# Minibinder replacements against a Corynebacterium peptidase S1 domain

The target was the peptidase S1 domain-containing protein of Corynebacterium sp. CNJ-954.

Target sequence: MRSMMKRATAAALTISLAGATPAIASAASTHAGDRIQITGDGAFGGNCTLNSIAKQGDTLYGVTSGHCFDESELGFTATGVKDASGDVLADVDDIAAGDNYYTNNGAVDDFAYFRLNDGVEVEDYISSSPGVLPFINGFFQSPEVEVAGYKDVSDLRVGQIVTKDGAMSGRTMGMVLDVNSNSKEVTAIIPAIGGDSGGPLYVVENGKAYIVGNLTGGSPLLFNIFDGTQQHISSAGLEAF

Starting binder: MDPSESLRESLESGELESFVAVLEEAAESSDEDYSKAARKVLEALRSKDPGNVFEILKAMSRLAKYTRI

Co-folded model of the target and the binder:
Amino acid sequence: MRSMMKRATAAALTISLAGATPAIASAASTHAGDRIQITGDGAFGGNCTLNSIAKQGDTLYGVTSGHCFDESELGFTATGVKDASGDVLADVDDIAAGDNYYTNNGAVDDFAYFRLNDGVEVEDYISSSPGVLPFINGFFQSPEVEVAGYKDVSDLRVGQIVTKDGAMSGRTMGMVLDVNSNSKEVTAIIPAIGGDSGGPLYVVENGKAYIVGNLTGGSPLLFNIFDGTQQHISSAGLEAF
Amino acid sequence: MDPSESLRESLESGELESFVAVLEEAAESSDEDYSKAARKVLEALRSKDPGNVFEILKAMSRLAKYTRI
């Protein structure tokens, strides 16, 4: 089964027992390319994009860019992550400890993972909302593309066509301009805007996506820089879902 | 694969429509050098022989300013 945690599209299983008619509730859910919201006590945070789902044994992790969790950029201490519907994906005691991790050392060392709460439903595909730039995207969610895993930045070639899914600009395509195999970074000419951070840069082979990078920044709408996701995943002892 | 050939194939399939739209916005930039570079890219993409479009793109990228997003 390629979507081992796939939620039934029509099902919401939680029933309230408070002596009233049952209420239908849906579980929190996420996938690569989805919007996530970083939250904290007394604050509601900025939008970022989920890069991927990773795992270690039976434990599942959301992956995104590290600056999404950096207090100096966020403006508050992160204590949680919510999905696009406002449902809780993670409770974060300390993003720098325990089952969580982040780094934010410029464009090329900008990575985070956080443990997903039990019961969160995950999907094995990339898809994103159409974004806020109607001249770039239509009005529909991008088609689902199954994730097959990660690839190193050294597998990309200058001039290669690549794809990015982002929470704010949706799915965009572009071209690799530069690959730095030492720093594990990719520069691409590819549309992106604020809130797309963490979004997967990927290639499609045999109908499946291989995630290469997570979006860090760049010149908005055109030239963007991606951190090499695979080397961070490997260093953390994680693997693709 | 040749970068210019790959780019042409993607344009013919319609995969790069958002890329072209963003280039057209860049061509209207108040930064004269940047907008001129964007117009050169657009002309190269529309030509029968887009052989140098990749080098023009690289030159344009050197004029861009980095911003965290």
């Amino acid at each position: 089964m390629r979507s081992m945690m796939k939620r039934a599209t029509a099902a919401a299983l939680t029933i309230s027992l408070a002596g009233a008619t049952p209420a239908i509730a849906s579980a929190a859910s996420t996938h690569a390319g989805d919007r996530i919201q970083i939250t904290g006590d007394g604050a509601f945070g900025g939008n970022c994009t989920l890069n991927s789902i990773a795992k270690q044994g039976d434990t599942l992790y959301g992956v995104t860019s590290g600056h999404c969790f950096d207090e100096s950029e966020l403006g508050f201490t992160a204590t949680g992550v919510k999905d696009a519907s406002g449902d809780v994906l993670a409770d974060v005691d300390d993003i720098a400890a325990g089952d969580n991790y982040y780094t934010n050392n410029g464009a090329v060392d900008d990575f985070a993972y956080f443990r997903l709460n039990d019961g969160v439903e995950v999907e094995d595909y990339i898809s994103s909302s159409p974004g806020v730039l109607p001249f770039i995207n239509g009005f529909f969610q991008s088609p689902e593309v199954e994730v097959a895993g990660y690839k190193d930045v050294s597998d990309l070639r200058v001039g290669q066509i690549v794809t990015k899914d982002g929470a704010m600009s949706g799915r965009t395509m572009g071209m690799v301009l530069d690959v730095n195999s030492n720093s594990k970074e990719v520069t691409a000419i590819i549309p992106a805007i604020g809130g797309d951070s963490g979004g997967p840069l990927y290639v499609v082979e045999n109908g499946k996506a291989y995630i290469v990078g997570n979006l860090t920044g760049g010149s908005p709408l055109l030239f963007n820089i991606f951190d090499g996701t695979q080397q961070h995943i490997s260093s953390a002892g994680l693997e693709a879902f | 694969m040749d970068p210019s050939e790959s780019l042409r194939e993607s344009l013919e399939s319609g995969e790069l429509e958002s890329f072209v739209a963003v280039l057209e916005e860049a061509a209207e930039s108040s930064d004269e050098d940047y907008s001129k570079a964007a117009r050169k890219v657009l002309e190269a993409l529309r030509s029968k022989d887009p052989g140098n479009v990749f080098e023009i793109l690289k030159a344009m990228s050197r004029l861009a300013k980095y911003t965290r997003i």

All structures and binding effects here were model predictions, and experiments might show something different.

## The binder's helices and C-terminal loop

Given p.Tyr34Asn and p.Thr67Met, the binder was predicted to bind worse than the starting design, which remained the parent sequence. Tyr34, in helix 3, had grazed the target's Ser219, Leu222 and Phe223, while Thr67, in the C-terminal loop, had formed a backbone hydrogen bond with the target's Gly218. The mutant could not be placed reliably on the target, and either replacement could have been responsible.

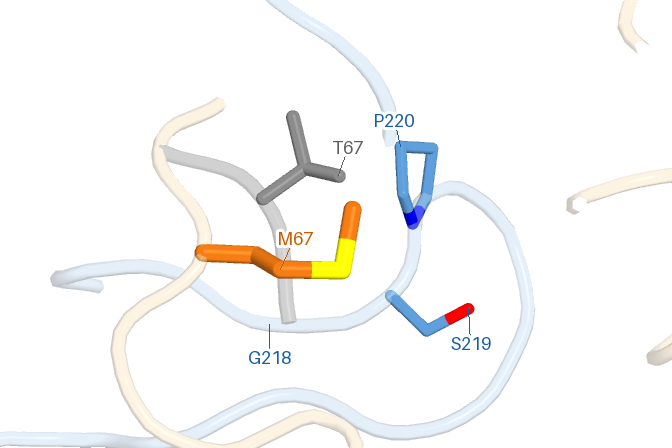
Replacement p.Thr67Met, with the old side chain in gray, the new one in orange, and target residues Gly218, Ser219 and Pro220 in blue. These views use one predicted model apiece and draw its polar contacts as dashes; the text follows the consensus of the predictions, so the two can differ.

The affinity of the p.Glu15Lys and p.Phe19Val mutant was estimated to be far higher, and it became the parent sequence. Both helix 2 positions kept their target partners, Met173 for Lys15 and Ile189 for Val19, while the binder's Arg68 lost a salt bridge to the target's Asp110. These contacts did not explain the gain. Valine may have fitted the hydrophobic surface more easily than phenylalanine, or the charge reversal may have helped.

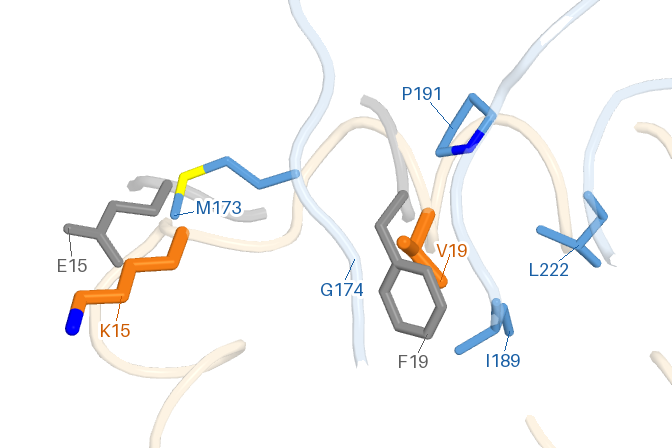
Replacements p.Phe19Val and p.Glu15Lys near target residues Met173, Ile189 and Pro191.

The predicted effect of p.Lys15Phe with p.Phe54Ile was destabilizing for binding, so neither was kept. Phe15 added the target's Ile161 to its Met173 contact. In helix 4, however, Phe54 had spanned the target's Val158, Met175 and Leu177, whereas Ile54 reached only Met175. That broad hydrophobic patch may have needed the larger ring.

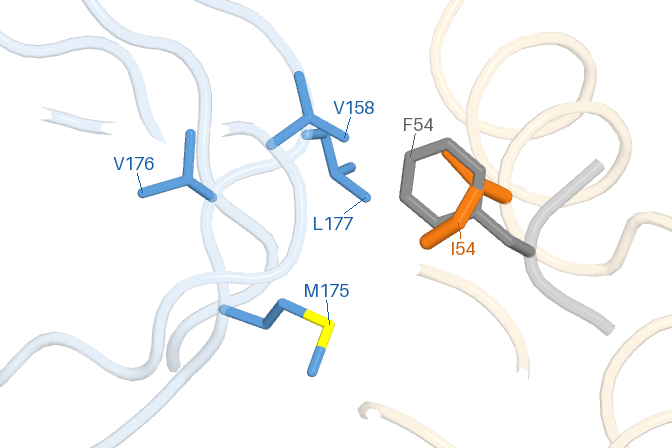
Replacement p.Phe54Ile beside target residues Val158, Met175 and Leu177.

With p.Pro3Thr and p.Lys65Gln, the binder was expected to bind worse, and the parent sequence stood. Pro3, in helix 1, had rested against the target's Val158, but Thr3 found no lasting partner. Loop position 65 only skimmed the target before and after. Losing proline's nonpolar contact was a plausible cost, which new salt bridges from binder Lys58 and Arg68 to target Asp178 and Asp110 apparently did not repay.

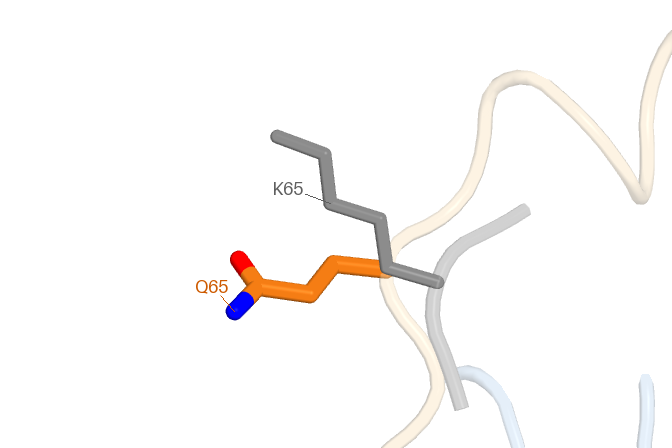
Replacement p.Lys65Gln, with no target residue near enough to be drawn.

## The tail and the helical contacts behind it

The p.Ser61Gln and p.Arg68Ile mutant had a higher estimated affinity and became the parent sequence. In helix 4, Gln61 kept serine's contact with the target's Phe223 and extended to Leu177, which the binder's Phe54 released. In the tail, Arg68 had hydrogen-bonded to the target's His67 and Asn104 and formed a salt bridge with Glu73; Ile68 retained only the packing against His67. Those polar links were thus dispensable in this pair, perhaps because they barely repaid the cost of shedding water.

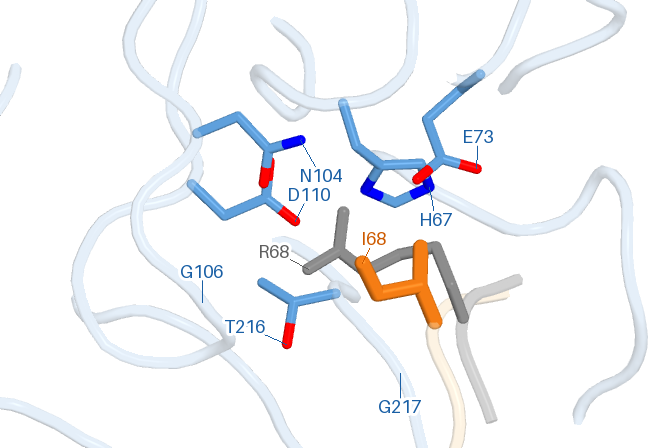
Replacement p.Arg68Ile near target residues His67, Glu73 and Asn104.

Together, p.Ser6Gln and p.Ile69His were predicted to destabilize binding and were dropped. Ser6, in helix 1, had hydrogen-bonded to the backbone of the target's Gly159, whereas Gln6 merely lay against it. The terminal His69 kept isoleucine's backbone bonds to the target's Ser197 and Thr216 and added hydrogen bonds to Gly194, Gly195 and Asn224. Meanwhile, binder Gln61 and Tyr66 lost target Leu177 and Phe223, respectively, so the richer tail contacts came with losses elsewhere.

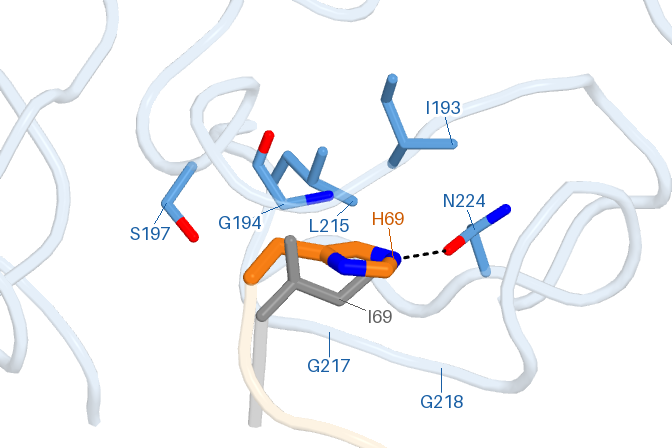
Replacement p.Ile69His among target residues Gly194, Ser197, Gly217 and Asn224.

Given p.Leu57Ile and p.Ile69His, the binder was predicted to bind about as well as the parent sequence, which was retained. Ile57, in helix 4, covered the same target residues as leucine: Leu177, Ile189 and Phe223. His69 again made its extra hydrogen bonds without an evident benefit. Its apparent tolerance here suggested that p.Ser6Gln had caused the previous decline.

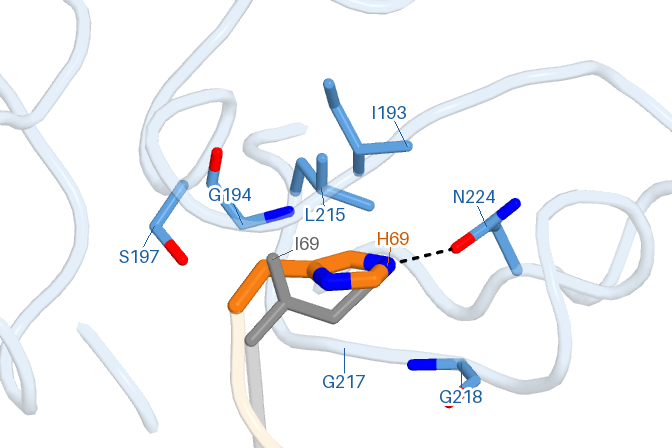
Replacement p.Ile69His near target residues Ile193, Gly194, Leu215 and Asn224.

Affinity for the p.Phe54Val and p.Ile68Val mutant was estimated below that of the parent sequence, which stayed. Val68 still touched the target's His67, but Val54 kept only the target's Val158 and lost Met175. The binder's Pro3 and Ser6 also let go of target Val158 and Gly159. As with isoleucine, a smaller residue at 54 seemed to leave this patch poorly covered.

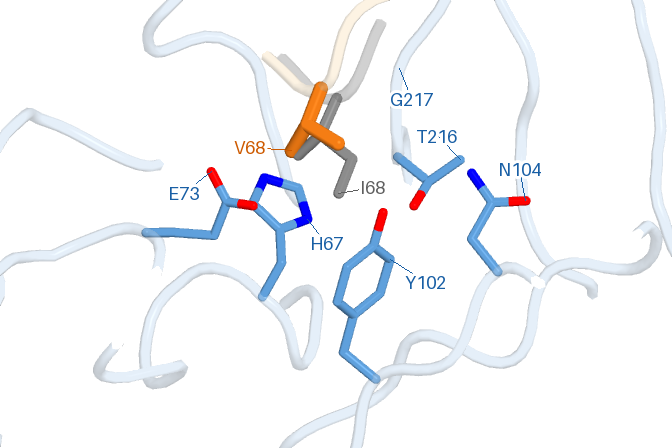
Replacement p.Ile68Val near target residues His67, Tyr102 and Thr216.

The computed effect of p.Thr67Gly with p.Ile69His was strongly destabilizing for binding, and the mutant was discarded. No dependable pose emerged in which to assess the tail's backbone bonds to the target's Gly218, Thr216 and Ser197. Since His69 had been tolerated before, glycine was the likelier cause. Branched threonine favors an extended backbone and may have held the tail ready to pair with the target's strand.

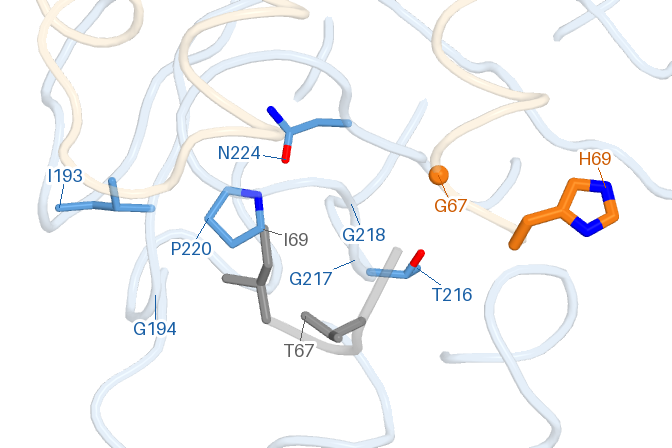
Replacements p.Ile69His and p.Thr67Gly, laid onto the parent's pose near target residues Gly194, Thr216 and Gly218.

## The surface around the target's Leu222 and Phe223

With p.Tyr34Asn and p.Leu57Glu, the binder was expected to bind far worse, and neither was adopted. Tyr34 had leaned on the target's Phe223, and Leu57 on Leu177, Ile189 and Phe223. The mutant's placement was uncertain, as in the earlier one carrying Asn34. Both replacements put polar groups on a hydrophobic surface, where burying glutamate's charge would probably be especially costly.

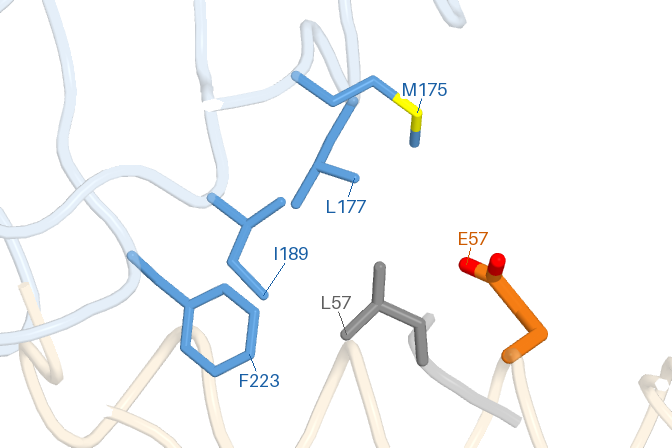
Replacement p.Leu57Glu, laid onto the parent's pose beside target residues Leu177, Ile189 and Phe223.

The p.Pro3Leu and p.Ala64Val mutant's estimated affinity fell far below that of the parent sequence, which was kept. Pro3 had touched the target's Val158 and Gly159, and Ala64, in the loop after helix 4, had sat against the target's Phe223. No convincing complex was obtained. Valine may have crowded a tight site, or losing proline may have altered the start of helix 1.

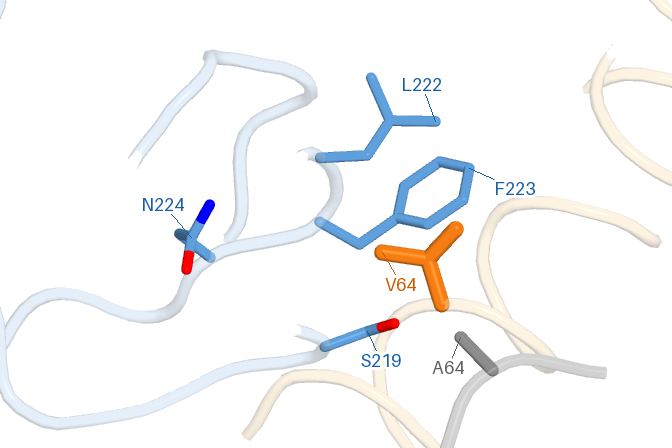
Replacement p.Ala64Val, laid onto the parent's pose near target residues Ser219, Leu222 and Phe223.

Combining p.Val22Met with p.Thr67Gln was predicted to destabilize binding severely, so the parent sequence stood. Val22, in helix 2, had nestled among the target's Ile136, Pro191, Leu221 and Leu222, and methionine may have been too long for that space. The binding pose was unresolved, though, as with methionine or glycine at 67, so loss of the threonine that paired with target Gly218 was also a candidate.

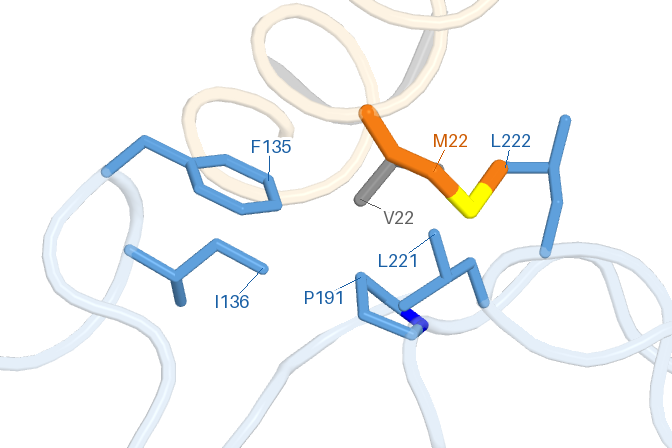
Replacement p.Val22Met, laid onto the parent's pose among target residues Ile136, Pro191, Leu221 and Leu222.

Given p.Pro3Tyr and p.Tyr66Ser, the binder was predicted to bind much worse, and both were rejected. In the loop, Tyr66 had covered the target's Gly218, Phe223 and Ile225, a span that serine was probably too small to match. Pro3's contacts with target Val158 and Gly159 were also at stake. Without a trustworthy pose, the two effects could not be separated.

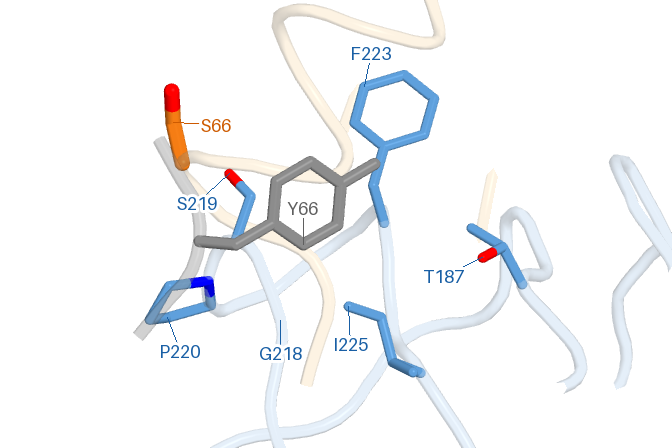
Replacement p.Tyr66Ser, laid onto the parent's pose near target residues Gly218, Phe223 and Ile225.

## Helix 2 and the stretch from helix 4 into the tail

The p.Val22Ala and p.Gln61Tyr mutant had a far lower estimated affinity and was set aside. Tyr61 added the target's Thr187 to glutamine's partners, but Ala22 held only Pro191 out of valine's hydrophobic cluster. The binder's Ser18 and Glu25 also lost the target's Ile136 and Phe135. Alanine seemingly underfilled the site, loosening this side of helix 2.

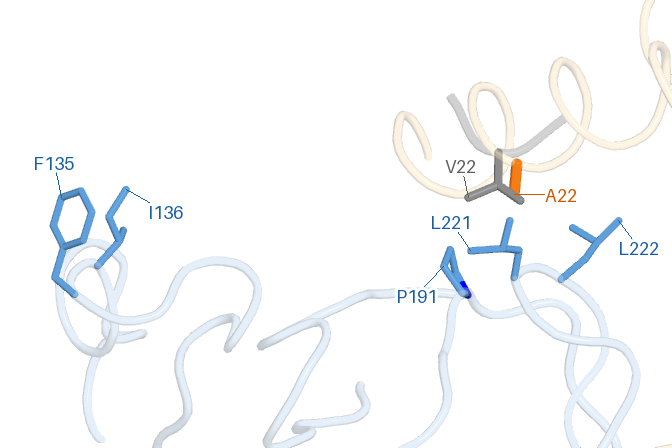
Replacement p.Val22Ala among target residues Ile136, Pro191, Leu221 and Leu222.

The predicted effect of p.Ser18Tyr with p.Lys65Thr was strongly destabilizing for binding, and neither was carried forward. Tyr18, in helix 2, kept serine's contact with the target's Ile136 and gained Pro191, while Thr65 stayed peripheral, like lysine. Binder Leu16 and Gln61 lost target Met173 and Leu177, respectively. The bulky ring may have shifted the helix, but the contacts hardly accounted for so large a drop.

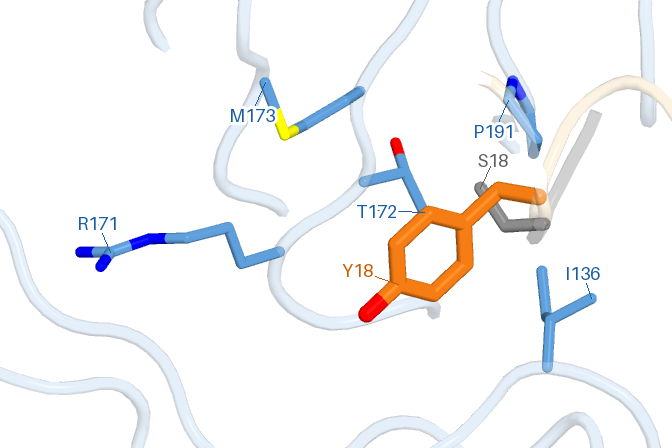
Replacement p.Ser18Tyr near target residues Ile136, Met173 and Pro191.

With p.Gln61Glu and p.Ile69Val, the binder was expected to bind much like the parent sequence, which remained in place. Glu61 kept the target's Phe223 but lost Leu177. Val69 preserved the backbone bonds to the target's Ser197 and Thr216 and still packed against Gly217. As with histidine, this suggested that the terminal residue worked largely through its backbone.

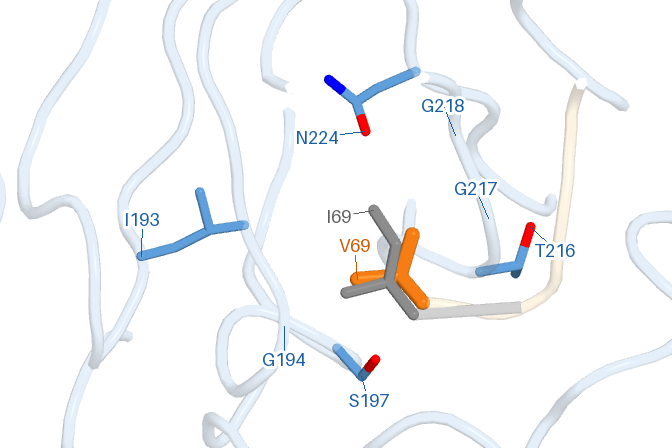
Replacement p.Ile69Val near target residues Ser197, Thr216 and Gly217.

The affinity of the p.Ala64Ser and p.Tyr66His mutant was estimated to be far lower, leaving the parent sequence unchanged. Ser64 exchanged packing on the target's Phe223 for a hydrogen bond to Ser219. His66 kept the target's Gly218 and Ile225 but also lost Phe223. Although binder residues 65 and 67 gained hydrogen bonds, these apparently could not make up for uncovering the aromatic ring.

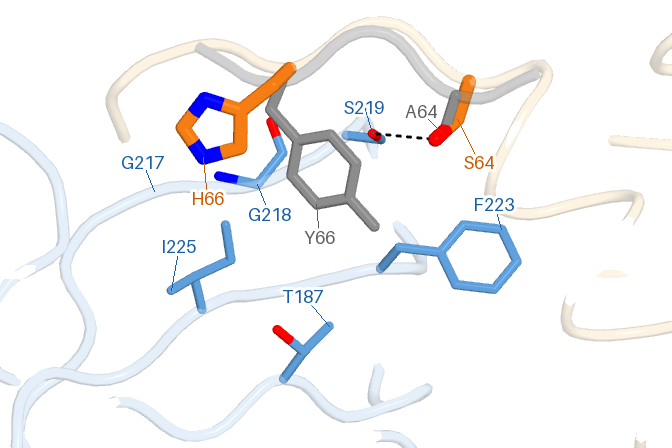
Replacements p.Tyr66His and p.Ala64Ser near target residues Ser219, Phe223 and Ile225.

## What the target wanted from a binder

The best design carried p.Glu15Lys, p.Phe19Val, p.Ser61Gln and p.Arg68Ile. It had a confidently modelled interface and was predicted to bind far better than the starting design.

Final binder: MDPSESLRESLESGKLESVVAVLEEAAESSDEDYSKAARKVLEALRSKDPGNVFEILKAMQRLAKYTII

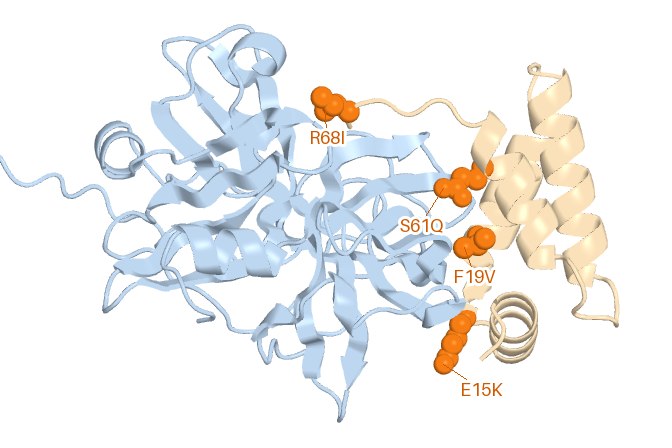
The final complex, with the target in pale blue, the binder in pale orange, and side chains that differ from the start as orange spheres.

Because replacements came in pairs, preferences at single positions remained inferences. The predictions favored well-fitted hydrophobic packing: medium-sized binder Val19 and Val22 against the target's surface around Ile189, Pro191 and Leu222, and aromatic Phe54 across target Val158 and Met175. The target's Phe223 was best covered by binder Tyr34, leucine or isoleucine at 57, small nonpolar Ala64 and Tyr66, with glutamine or glutamate tolerated at 61.

In the tail, the predictions favored Thr67 for backbone pairing with the target's Gly218 and Ile68 against the target's His67, while position 69 accepted isoleucine, valine or histidine. At the edges, they favored binder Pro3, Ser6, Lys15 and a small Ser18. They argued against shrinking Phe54, resizing Val22, replacing Thr67, or trading the packing around the target's Phe223 for polar groups, even ones that added hydrogen bonds.